A flat, greasy patch is easy to cover with leucines, and a charged one can be matched with opposite charges. The site considered here offers neither in pure form. The target is a DUF6415 family natural product biosynthesis protein from Streptomyces klenkii, and the surface in question is built from helices and a connecting loop. Tyrosines and a leucine offer broad nonpolar contact, but acidic, basic and hydroxyl-bearing side chains sit among them, and the glycine-containing loop exposes backbone that wants hydrogen-bonding partners. A binder has to satisfy all of this at once.

The binder is an 86-residue helical miniprotein, altered one step at a time, with each mutant compared with the running best. Structures and outcomes alike are computed, not measured: the effect of each sequence change was inferred from how favorably a structure prediction model judged the interface.

Target sequence: MPAWPGTAVTDGGRPARQPPPRPEASTEVERAIDLILGADMSPPAETIVWSTRKLRRFITEWAPKIKGAAKELLPTDDPRGVAAGMAADEATYRVNYLGPGDGLESAFTYCRSLAGIVRELRGHQQNLRQIASDRRPGIPSSRPAPGADTSRARKPAA

Starting binder sequence: SEVREVIEDFLEALVEAVEKGKPIPYDKVEKVYDILDDNPAKKREVLRLIAEAHVEAKEIDDPDEKRRTIRKYKKKLREVLFEVLR

Predicted complex (target, then binder):
Amino acid sequence: MPAWPGTAVTDGGRPARQPPPRPEASTEVERAIDLILGADMSPPAETIVWSTRKLRRFITEWAPKIKGAAKELLPTDDPRGVAAGMAADEATYRVNYLGPGDGLESAFTYCRSLAGIVRELRGHQQNLRQIASDRRPGIPSSRPAPGADTSRARKPAA
Amino acid sequence: SEVREVIEDFLEALVEAVEKGKPIPYDKVEKVYDILDDNPAKKREVLRLIAEAHVEAKEIDDPDEKRRTIRKYKKKLREVLFEVLR
């Protein structure tokens, strides 16, 4: 029998494969958040352990940086900065002084706690990055904000 | 009551964890956080007191002084938690 008959499934005419999403460290943290907060039932122990490690690493690295950025970019009493600092402090406390108890359910509960606070921290991080981007080094803060540039709103004297 | 039992269970876990220098199981803290559901300031106060208890107790070598310090924080946390419940 010819060895080739039935192998005629060809790639001819198929579009190029879609590029896969780029995996990054921040993408791994987002996946952990989505998996843990979206889970209706306790994930496997290996998943909980992996997620906890990623979330704890994010907090250890970024909570101090987020708090510091808030202090440098915002007035002391700005609600955005206050909220960022509080979230950073709480996240740090959860890493340093709290942990899983015994058993899978307790480990999942702790991991969910970390996922929630990390999601909050990432929101603060994104907001602070936007604020910092708007302040570009050496560039006047007179970027054309719509309300600050009245030339567009001037009456051309009818 | 179930709420009193949750609070006392947490306080017992706090004393044990701080005395041994170990983390408190979060499931005990989460049950307390559920009681404080709409009070984020109290949640932060609880966590801050836990942290202060660990930091202060860690510096104490004398077992009797350490136990007194831990009892101080247990009392503070009891007051915070029962005050919210009335």
């Amino acid at each position: 029998m010819p060895a080739w008959p039935g192998t005629a499934v060809t790639d001819g005419g198929r579009p190029a494969r879609q590029p896969p999403p780029r995996p990054e460290a921040s993408t791994e943290v987002e996946r952990a958040i989505d998996l843990i907060l979206g889970a209706d039932m306790s994930p496997p122990a290996e998943t909980i352990v992996w997620s906890t490690r990623k979330l704890r690493r994010f907090i250890t690295e970024w909570a101090p940086k987020i708090k510091g950025a808030a202090k440098e970019l915002l007035p002391t009493d700005d609600p955005r900065g206050v909220a960022a600092g509080m979230a950073a402090d709480e996240a740090t406390y959860r890493v340093n002084y709290l942990g899983p108890g015994d058993g899978l359910e307790s480990a999942f509960t702790y991991c969910r706690s970390l996922a929630g606070i990390v999601r909050e921290l990432r929101g603060h991080q994104q907001n602070l990055r936007q604020i910092a981007s708007d302040r570009r080094p050496g560039i006047p803060s007179s970027r054309p904000a719509p309300g600050a540039d009245t030339s567009r709103a001037r009456k051309p004297a009818a | 009551s179930e709420v009193r039992e949750v609070i006392e269970d947490f306080l017992e876990a706090l004393v044990e964890a701080v005395e041994k220098g170990k983390p408190i199981p979060y499931d005990k803290v989460e049950k307390v956080y559920d009681i404080l559901d709409d009070n984020p300031a109290k949640k932060r106060e609880v966590l801050r007191l836990i942290a202060e208890a660990h930091v202060e107790a860690k510096e104490i070598d004398d077992p009797d002084e350490k136990r007194r310090t831990i009892r101080k924080y247990k009392k503070k946390l009891r007051e915070v938690l029962f005050e919210v419940l009335r």

In the starting model, the binder's loop residues P23, I24 and P25 lie along the target's L98, G99 and G101, with the backbone of I24 hydrogen-bonded to Y97 and G99. Next to them, at the start of the binder's second helix, Y26 covers L98, T109, Y110 and S113, while D27 hydrogen-bonds to S106. Further along that helix, V29 touches L98 and Y33 hydrogen-bonds to E90. The third helix brings L47, I50, A51 and H54 to the target's Y93 and Y97.

The first mutant carried A51L, in the middle of the binder's third helix. Effect on predicted affinity: detrimental. A51 rested against the target's Y93 and Y97, and L51 touched the same two tyrosines, so the larger side chain gained no new partner. The binder's Y33 also lost its hydrogen bond to E90. One plausible reading is that leucine is bulkier than this close-fitting spot prefers. The starting design remained the running best.

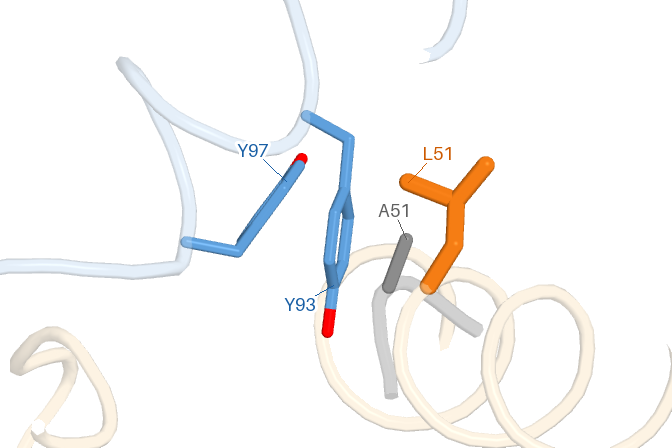
Close-up of A51L beside the target's Y93 and Y97, with the old side chain in gray, the new one in orange and the target's residues in blue. Dashes in these pictures mark polar contacts in a single prediction; some don't hold up in repeat predictions, and the text doesn't count them.

Next came Y26G, at the start of the second helix. Introduced into this binder, it was predicted to be an improvement for binding. The tyrosine's contacts with L98, T109, Y110 and S113 all disappeared, yet the backbone hydrogen bond from position 26 to G99 survived, since glycine still has a backbone to offer. Around it, D27 now packed against S106 and T109, and E30 formed a salt bridge with the target's R94. Y33 again lost its hydrogen bond to E90, this time without a worse outcome. Perhaps removing the bulky ring let its neighbors settle closer to the target. G26 was carried forward.

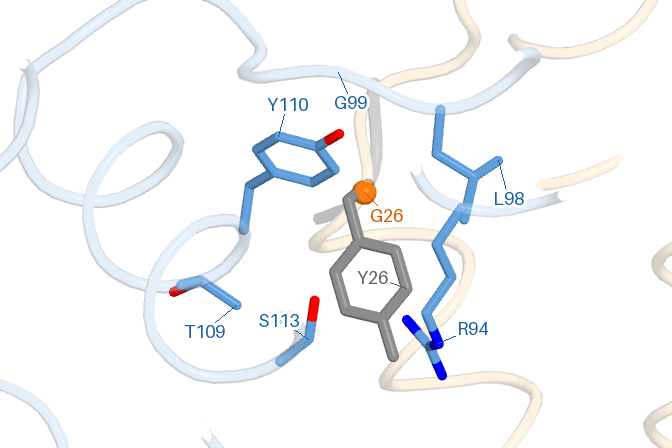
Close-up of Y26G near the target's R94, L98, G99, T109, Y110 and S113.

The third mutant, I24L, changed the loop residue just before that helix. Against the target, it was predicted to perform better than the running best. The backbone hydrogen bonds to Y97 and G99 were unchanged, but where I24 had made no notable side-chain contact, L24 packed against L98. V55, on the third helix, also came into contact with Y97. The likely benefit is extra nonpolar contact at no cost to the backbone pairing. L24 joined G26 in the running best.

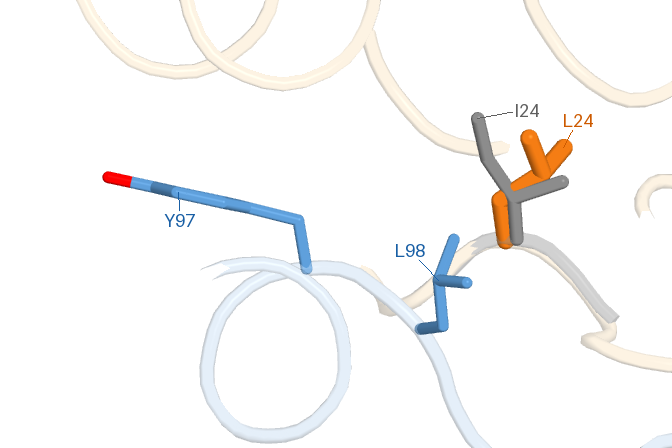
Close-up of I24L beside the target's Y97 and L98.

K20G fell near the end of the binder's first helix. The binder bearing it was predicted to engage the target as tightly as the running best does. Neither the lysine nor the glycine had a steady contact with the target, which fits the lack of effect. The substitution was not kept.

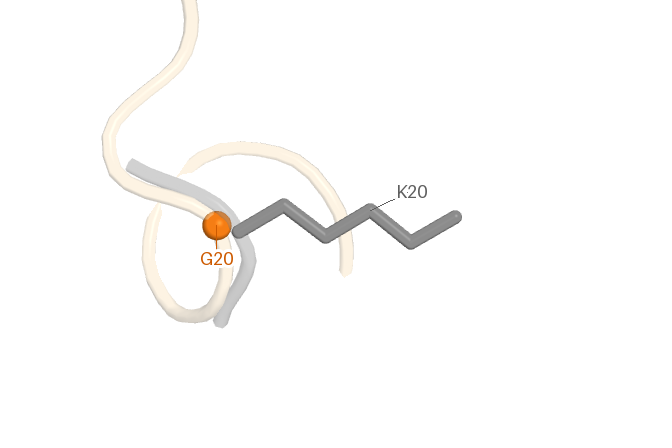
Close-up of K20G, with no target residue near enough to be drawn.

V55Q tested the third-helix position that had just come into contact with Y97. With the running best as the baseline, it was predicted to keep affinity at the same level. Q55 still packed against Y97 and added a hydrogen bond to it. That extra bond brought no visible gain, perhaps because a polar glutamine gives up some of valine's nonpolar character in exchange. V55 stayed.

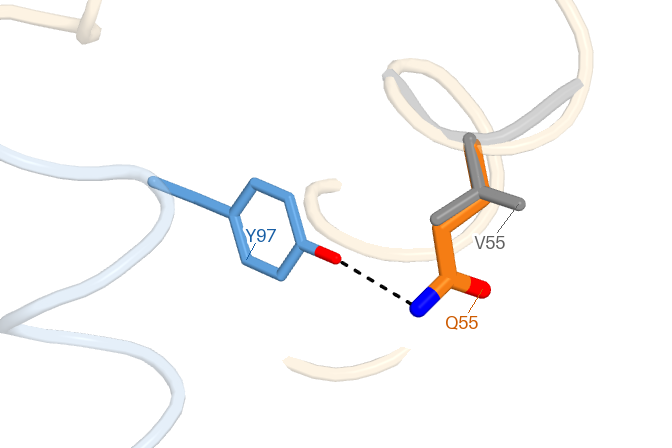
Close-up of V55Q beside the target's Y97.

Two substitutions then arrived together: Y33F on the second helix and L47K on the third. The double mutant was predicted to be affinity-lowering. Y33 had only grazed E90 and R94, and F33 made no steady contact at all. L47 had packed against E90, Y93 and L98; K47 formed a salt bridge with E90 and kept Y93, but lost L98. Elsewhere, L24 let go of L98, and E30 lost both its salt bridge with R94 and its contact with T109. A new charge pair may not have made up for the lost nonpolar contact, but this mutant cannot say which substitution did the harm. Neither was kept.

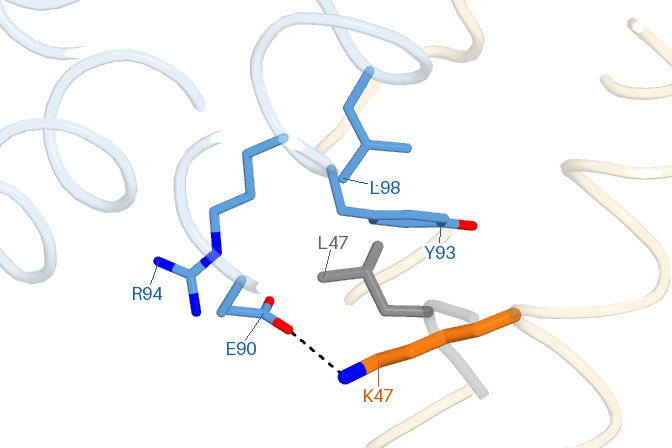
Close-up of L47K near the target's E90, Y93, R94 and L98.

L47F put an aromatic ring at the same third-helix position. Effect on predicted affinity: detrimental. F47 still packed against E90 and Y93, but it reached R94 instead of L98. The ring is large and nonpolar, so greasiness alone does not seem to be enough here; losing L98 is a reasonable suspect. L47 was retained.

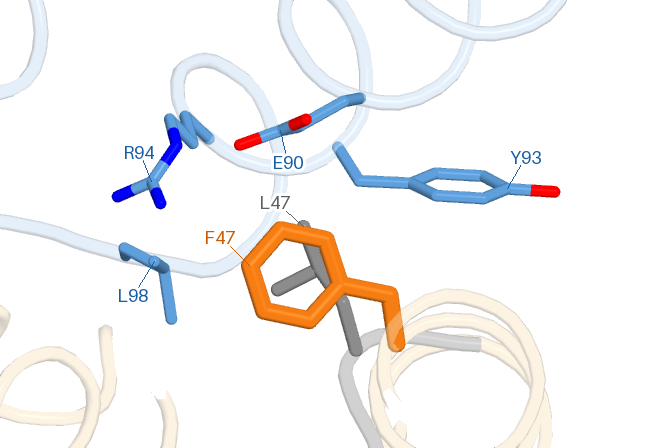
Close-up of L47F near the target's E90, Y93, R94 and L98.

P25T replaced the proline at the end of the binder's loop. Introduced into this binder, it was predicted to be a large setback for binding. P25 had packed against G101, whereas T25 shifted to G99 and P100. The disturbance spread: D27 lost its packing against S106 and T109, and E30 its contact with S113. The loss of the G101 contact may be part of the cause. P25 stayed in place.

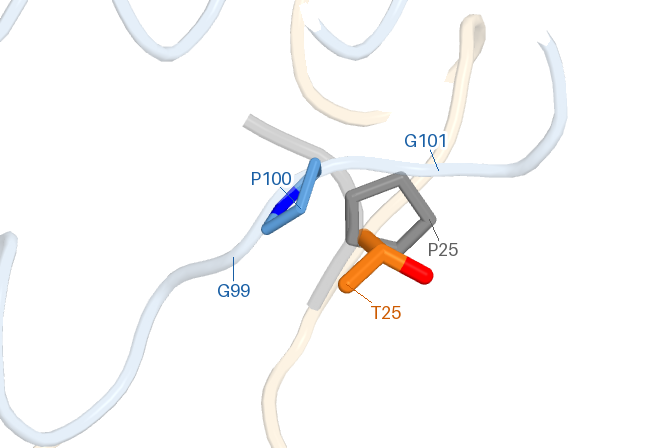
Close-up of P25T beside the target's G99, P100 and G101.

The next mutant paired V29R, on the second helix, with R48N, on the third. Against the target, it was predicted to perform far worse than the running best. V29 had packed against L98, and R48 had brushed Y93. With both changed, the model could not place the binder on the site with any certainty, so there are no new contacts to interpret. A large charged arginine in place of a small nonpolar valine facing leucine is a plausible culprit, though the pairing leaves the blame unassigned. Both substitutions were dropped.

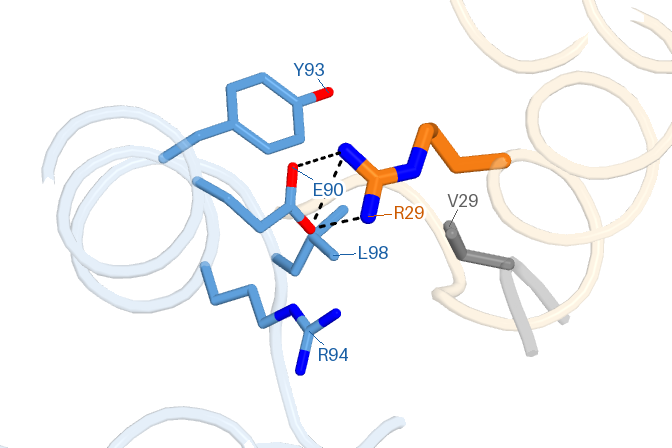
Close-up of V29R near the target's E90, Y93, R94 and L98.

Y33D placed an acid on the second helix, near the target's charged residues. The binder bearing it was predicted to engage the target as tightly as the running best does. D33 formed a salt bridge with R94, and the binder's R44 paired with the target's E90 and E120. Against that, V55 lost its contact with Y97. The new charge pairs may have been offset by that lost packing. Y33 was kept.

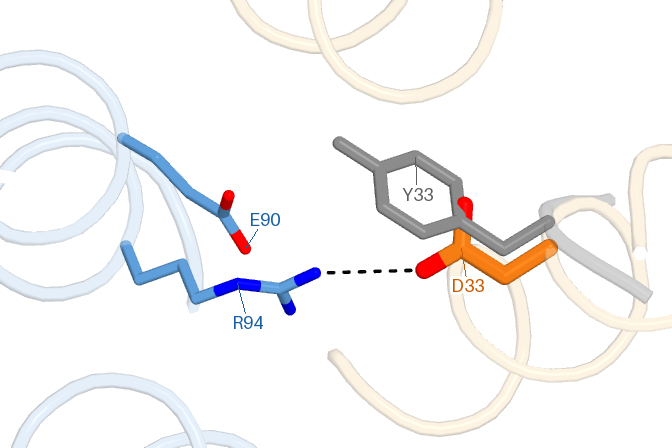
Close-up of Y33D beside the target's E90 and R94.

D27A, near the start of the second helix, came together with P40R, at the start of the third. With the running best as the baseline, the pair was predicted to raise affinity for the target. D27 had hydrogen-bonded to S106 and packed against S106 and T109; A27 gave up the hydrogen bond but kept both packing contacts. Neither P40 nor R40 touched the target steadily. A small nonpolar side chain may simply suit position 27, but no mutant separated the two changes, so the credit stays shared. A27 and R40 both entered the running best.

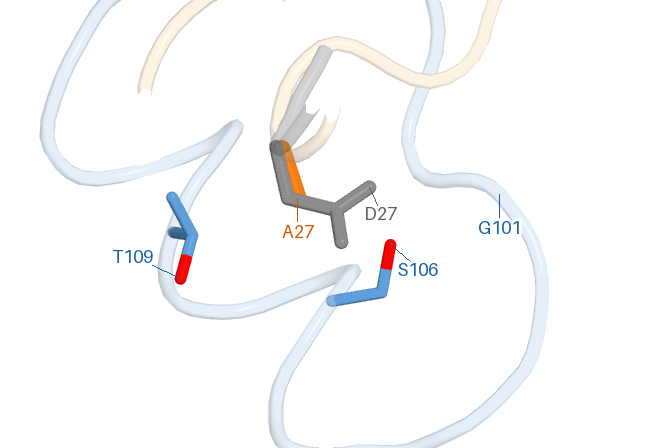
Close-up of D27A beside the target's G101, S106 and T109.

E5A, on the first helix, was then combined with P25D in the loop. This mutant was predicted to be affinity-preserving. Position 5 had no steady contact before or after. D25 packed against G101 just as P25 had, which may be why this replacement was tolerated. Neither substitution was carried forward.

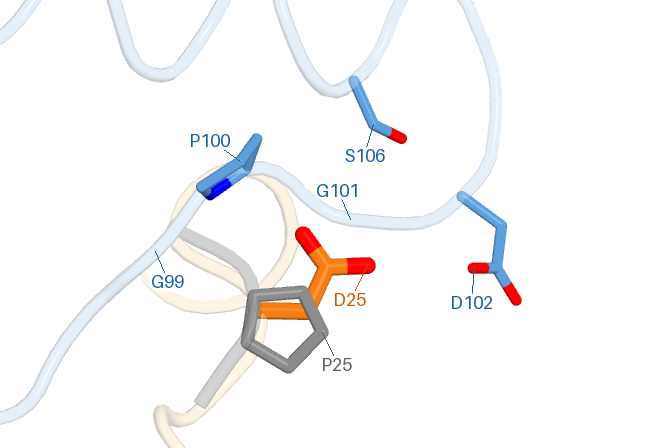
Close-up of P25D near the target's G99, P100, G101, D102 and S106.

E79A lay on the fourth helix. Effect on predicted affinity: none expected. Both the glutamate and the alanine were without steady target contacts, so removing the charge left the modelled interface little to respond to. E79 remained.

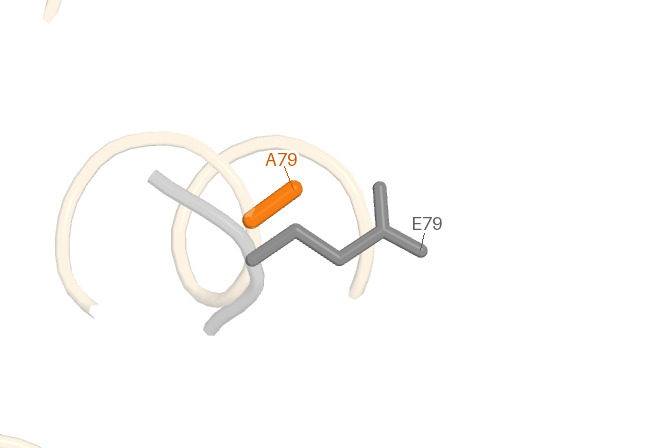
Close-up of E79A, with no target residue near enough to be drawn.

L47K returned, this time without Y33F. Introduced into this binder, it was predicted to be a setback for binding. K47 again paired with E90 and kept Y93 while losing L98. E30 lost its contacts with T109 and S113, and R44 its contact with M86. Since the lysine was now alone, the harm can be assigned to it, and a salt bridge again seems a poor trade for leucine's nonpolar contact. L47 stayed.

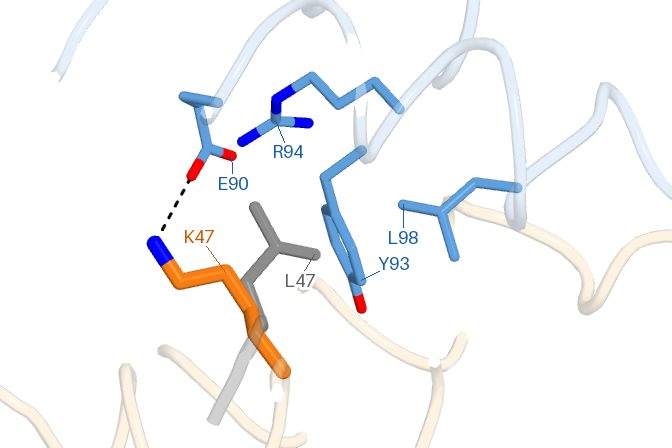
Close-up of L47K alone, near the target's E90, Y93, R94 and L98.

P25D was also tried by itself. Against the target, it was predicted to perform on par with the running best. D25 kept the contact with G101, consistent with the idea that this contact matters more than the proline itself. It also suggests that E5A had not been hiding an effect in the earlier pair. P25 was retained.

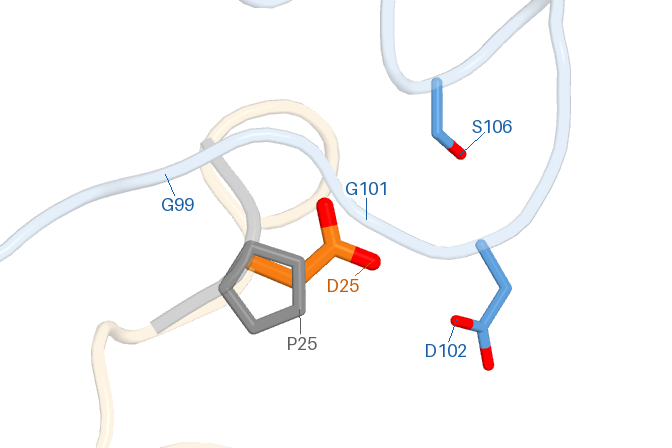
Close-up of P25D alone, near the target's G99, G101, D102 and S106.

P23L enlarged the first of the loop's contact residues. The binder bearing it was predicted to engage the target as tightly as the running best does. P23 touched only L98, while L23 reached Y97, L98 and G99. Meanwhile V55 lost its contact with Y97, which may have canceled the gain. P23 stayed.

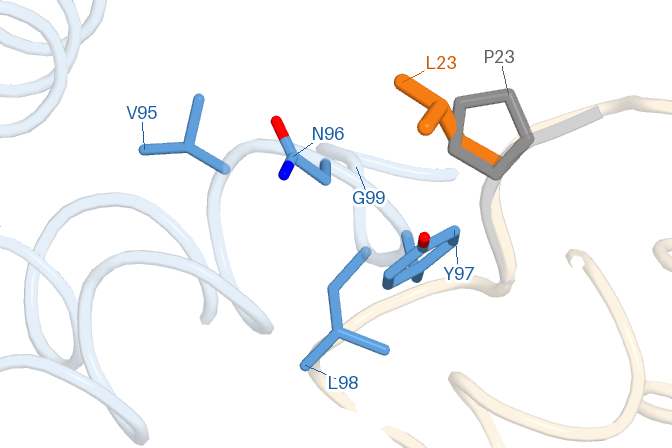
Close-up of P23L near the target's V95, N96, Y97, L98 and G99.

P25Q put a longer, uncharged polar side chain at the end of the loop. With the running best as the baseline, it was predicted to keep affinity unchanged. Q25, like P25 and D25, packed against G101, so the preserved contact again offers a simple explanation. The substitution was not adopted.

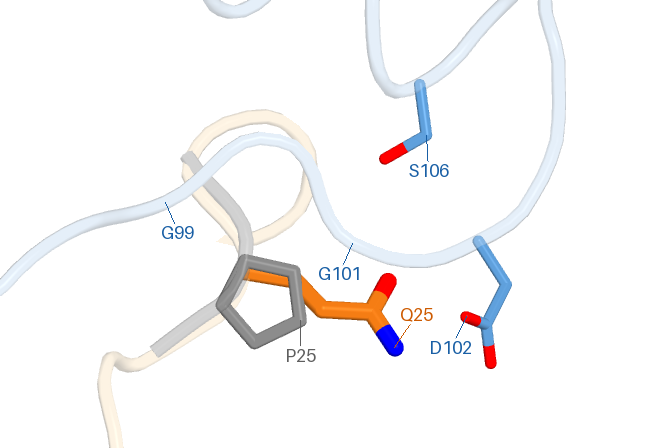
Close-up of P25Q near the target's G99, G101, D102 and S106.

The overall best design is therefore the one carrying I24L, Y26G, D27A and P40R. It was predicted to bind far better than the starting design, with a confidently modelled interface.

Final binder sequence: SEVREVIEDFLEALVEAVEKGKPLPGAKVEKVYDILDDNRAKKREVLRLIAEAHVEAKEIDDPDEKRRTIRKYKKKLREVLFEVLR

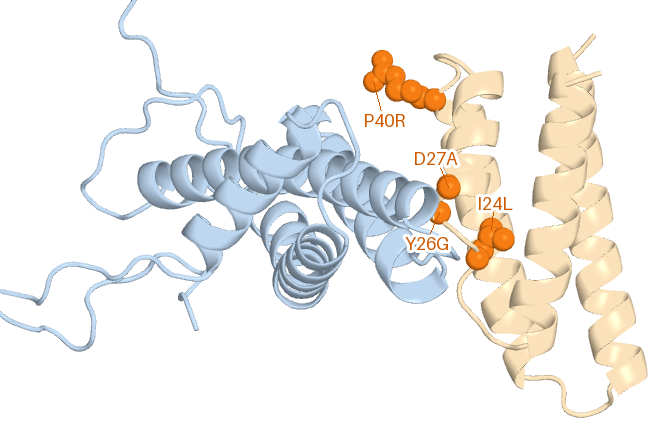
The whole final complex, with the target in pale blue, the binder in pale orange and the side chains that differ from the start shown as orange spheres.

What the predictions favor is a binder that follows the target's loop closely and keeps nonpolar side chains around L98. Position 24 is best served by leucine, which adds contact with L98 while its backbone pairs with Y97 and G99. Position 26 favors glycine over tyrosine, keeping the backbone bond to G99 without the bulk. At position 27, small and nonpolar alanine looks suitable, though its benefit was never separated from P40R. Position 25 tolerates proline, aspartate or glutamine, all of which touch G101; threonine, which lost that contact, is best avoided.

On the third helix, position 47 wants leucine: lysine and phenylalanine both lost L98 and both fared worse. Position 51 wants a small alanine against Y93 and Y97, and position 55 accepts valine or glutamine against Y97. On the second helix, V29 is a sensible nonpolar partner for L98, and arginine there is a risk, though it was tested only alongside R48N. E30 can pair with R94, but extra charge pairs are no sure route to improvement, as Y33D and L47K showed. Positions that never meet the target, such as 20 and 79, offer little to gain.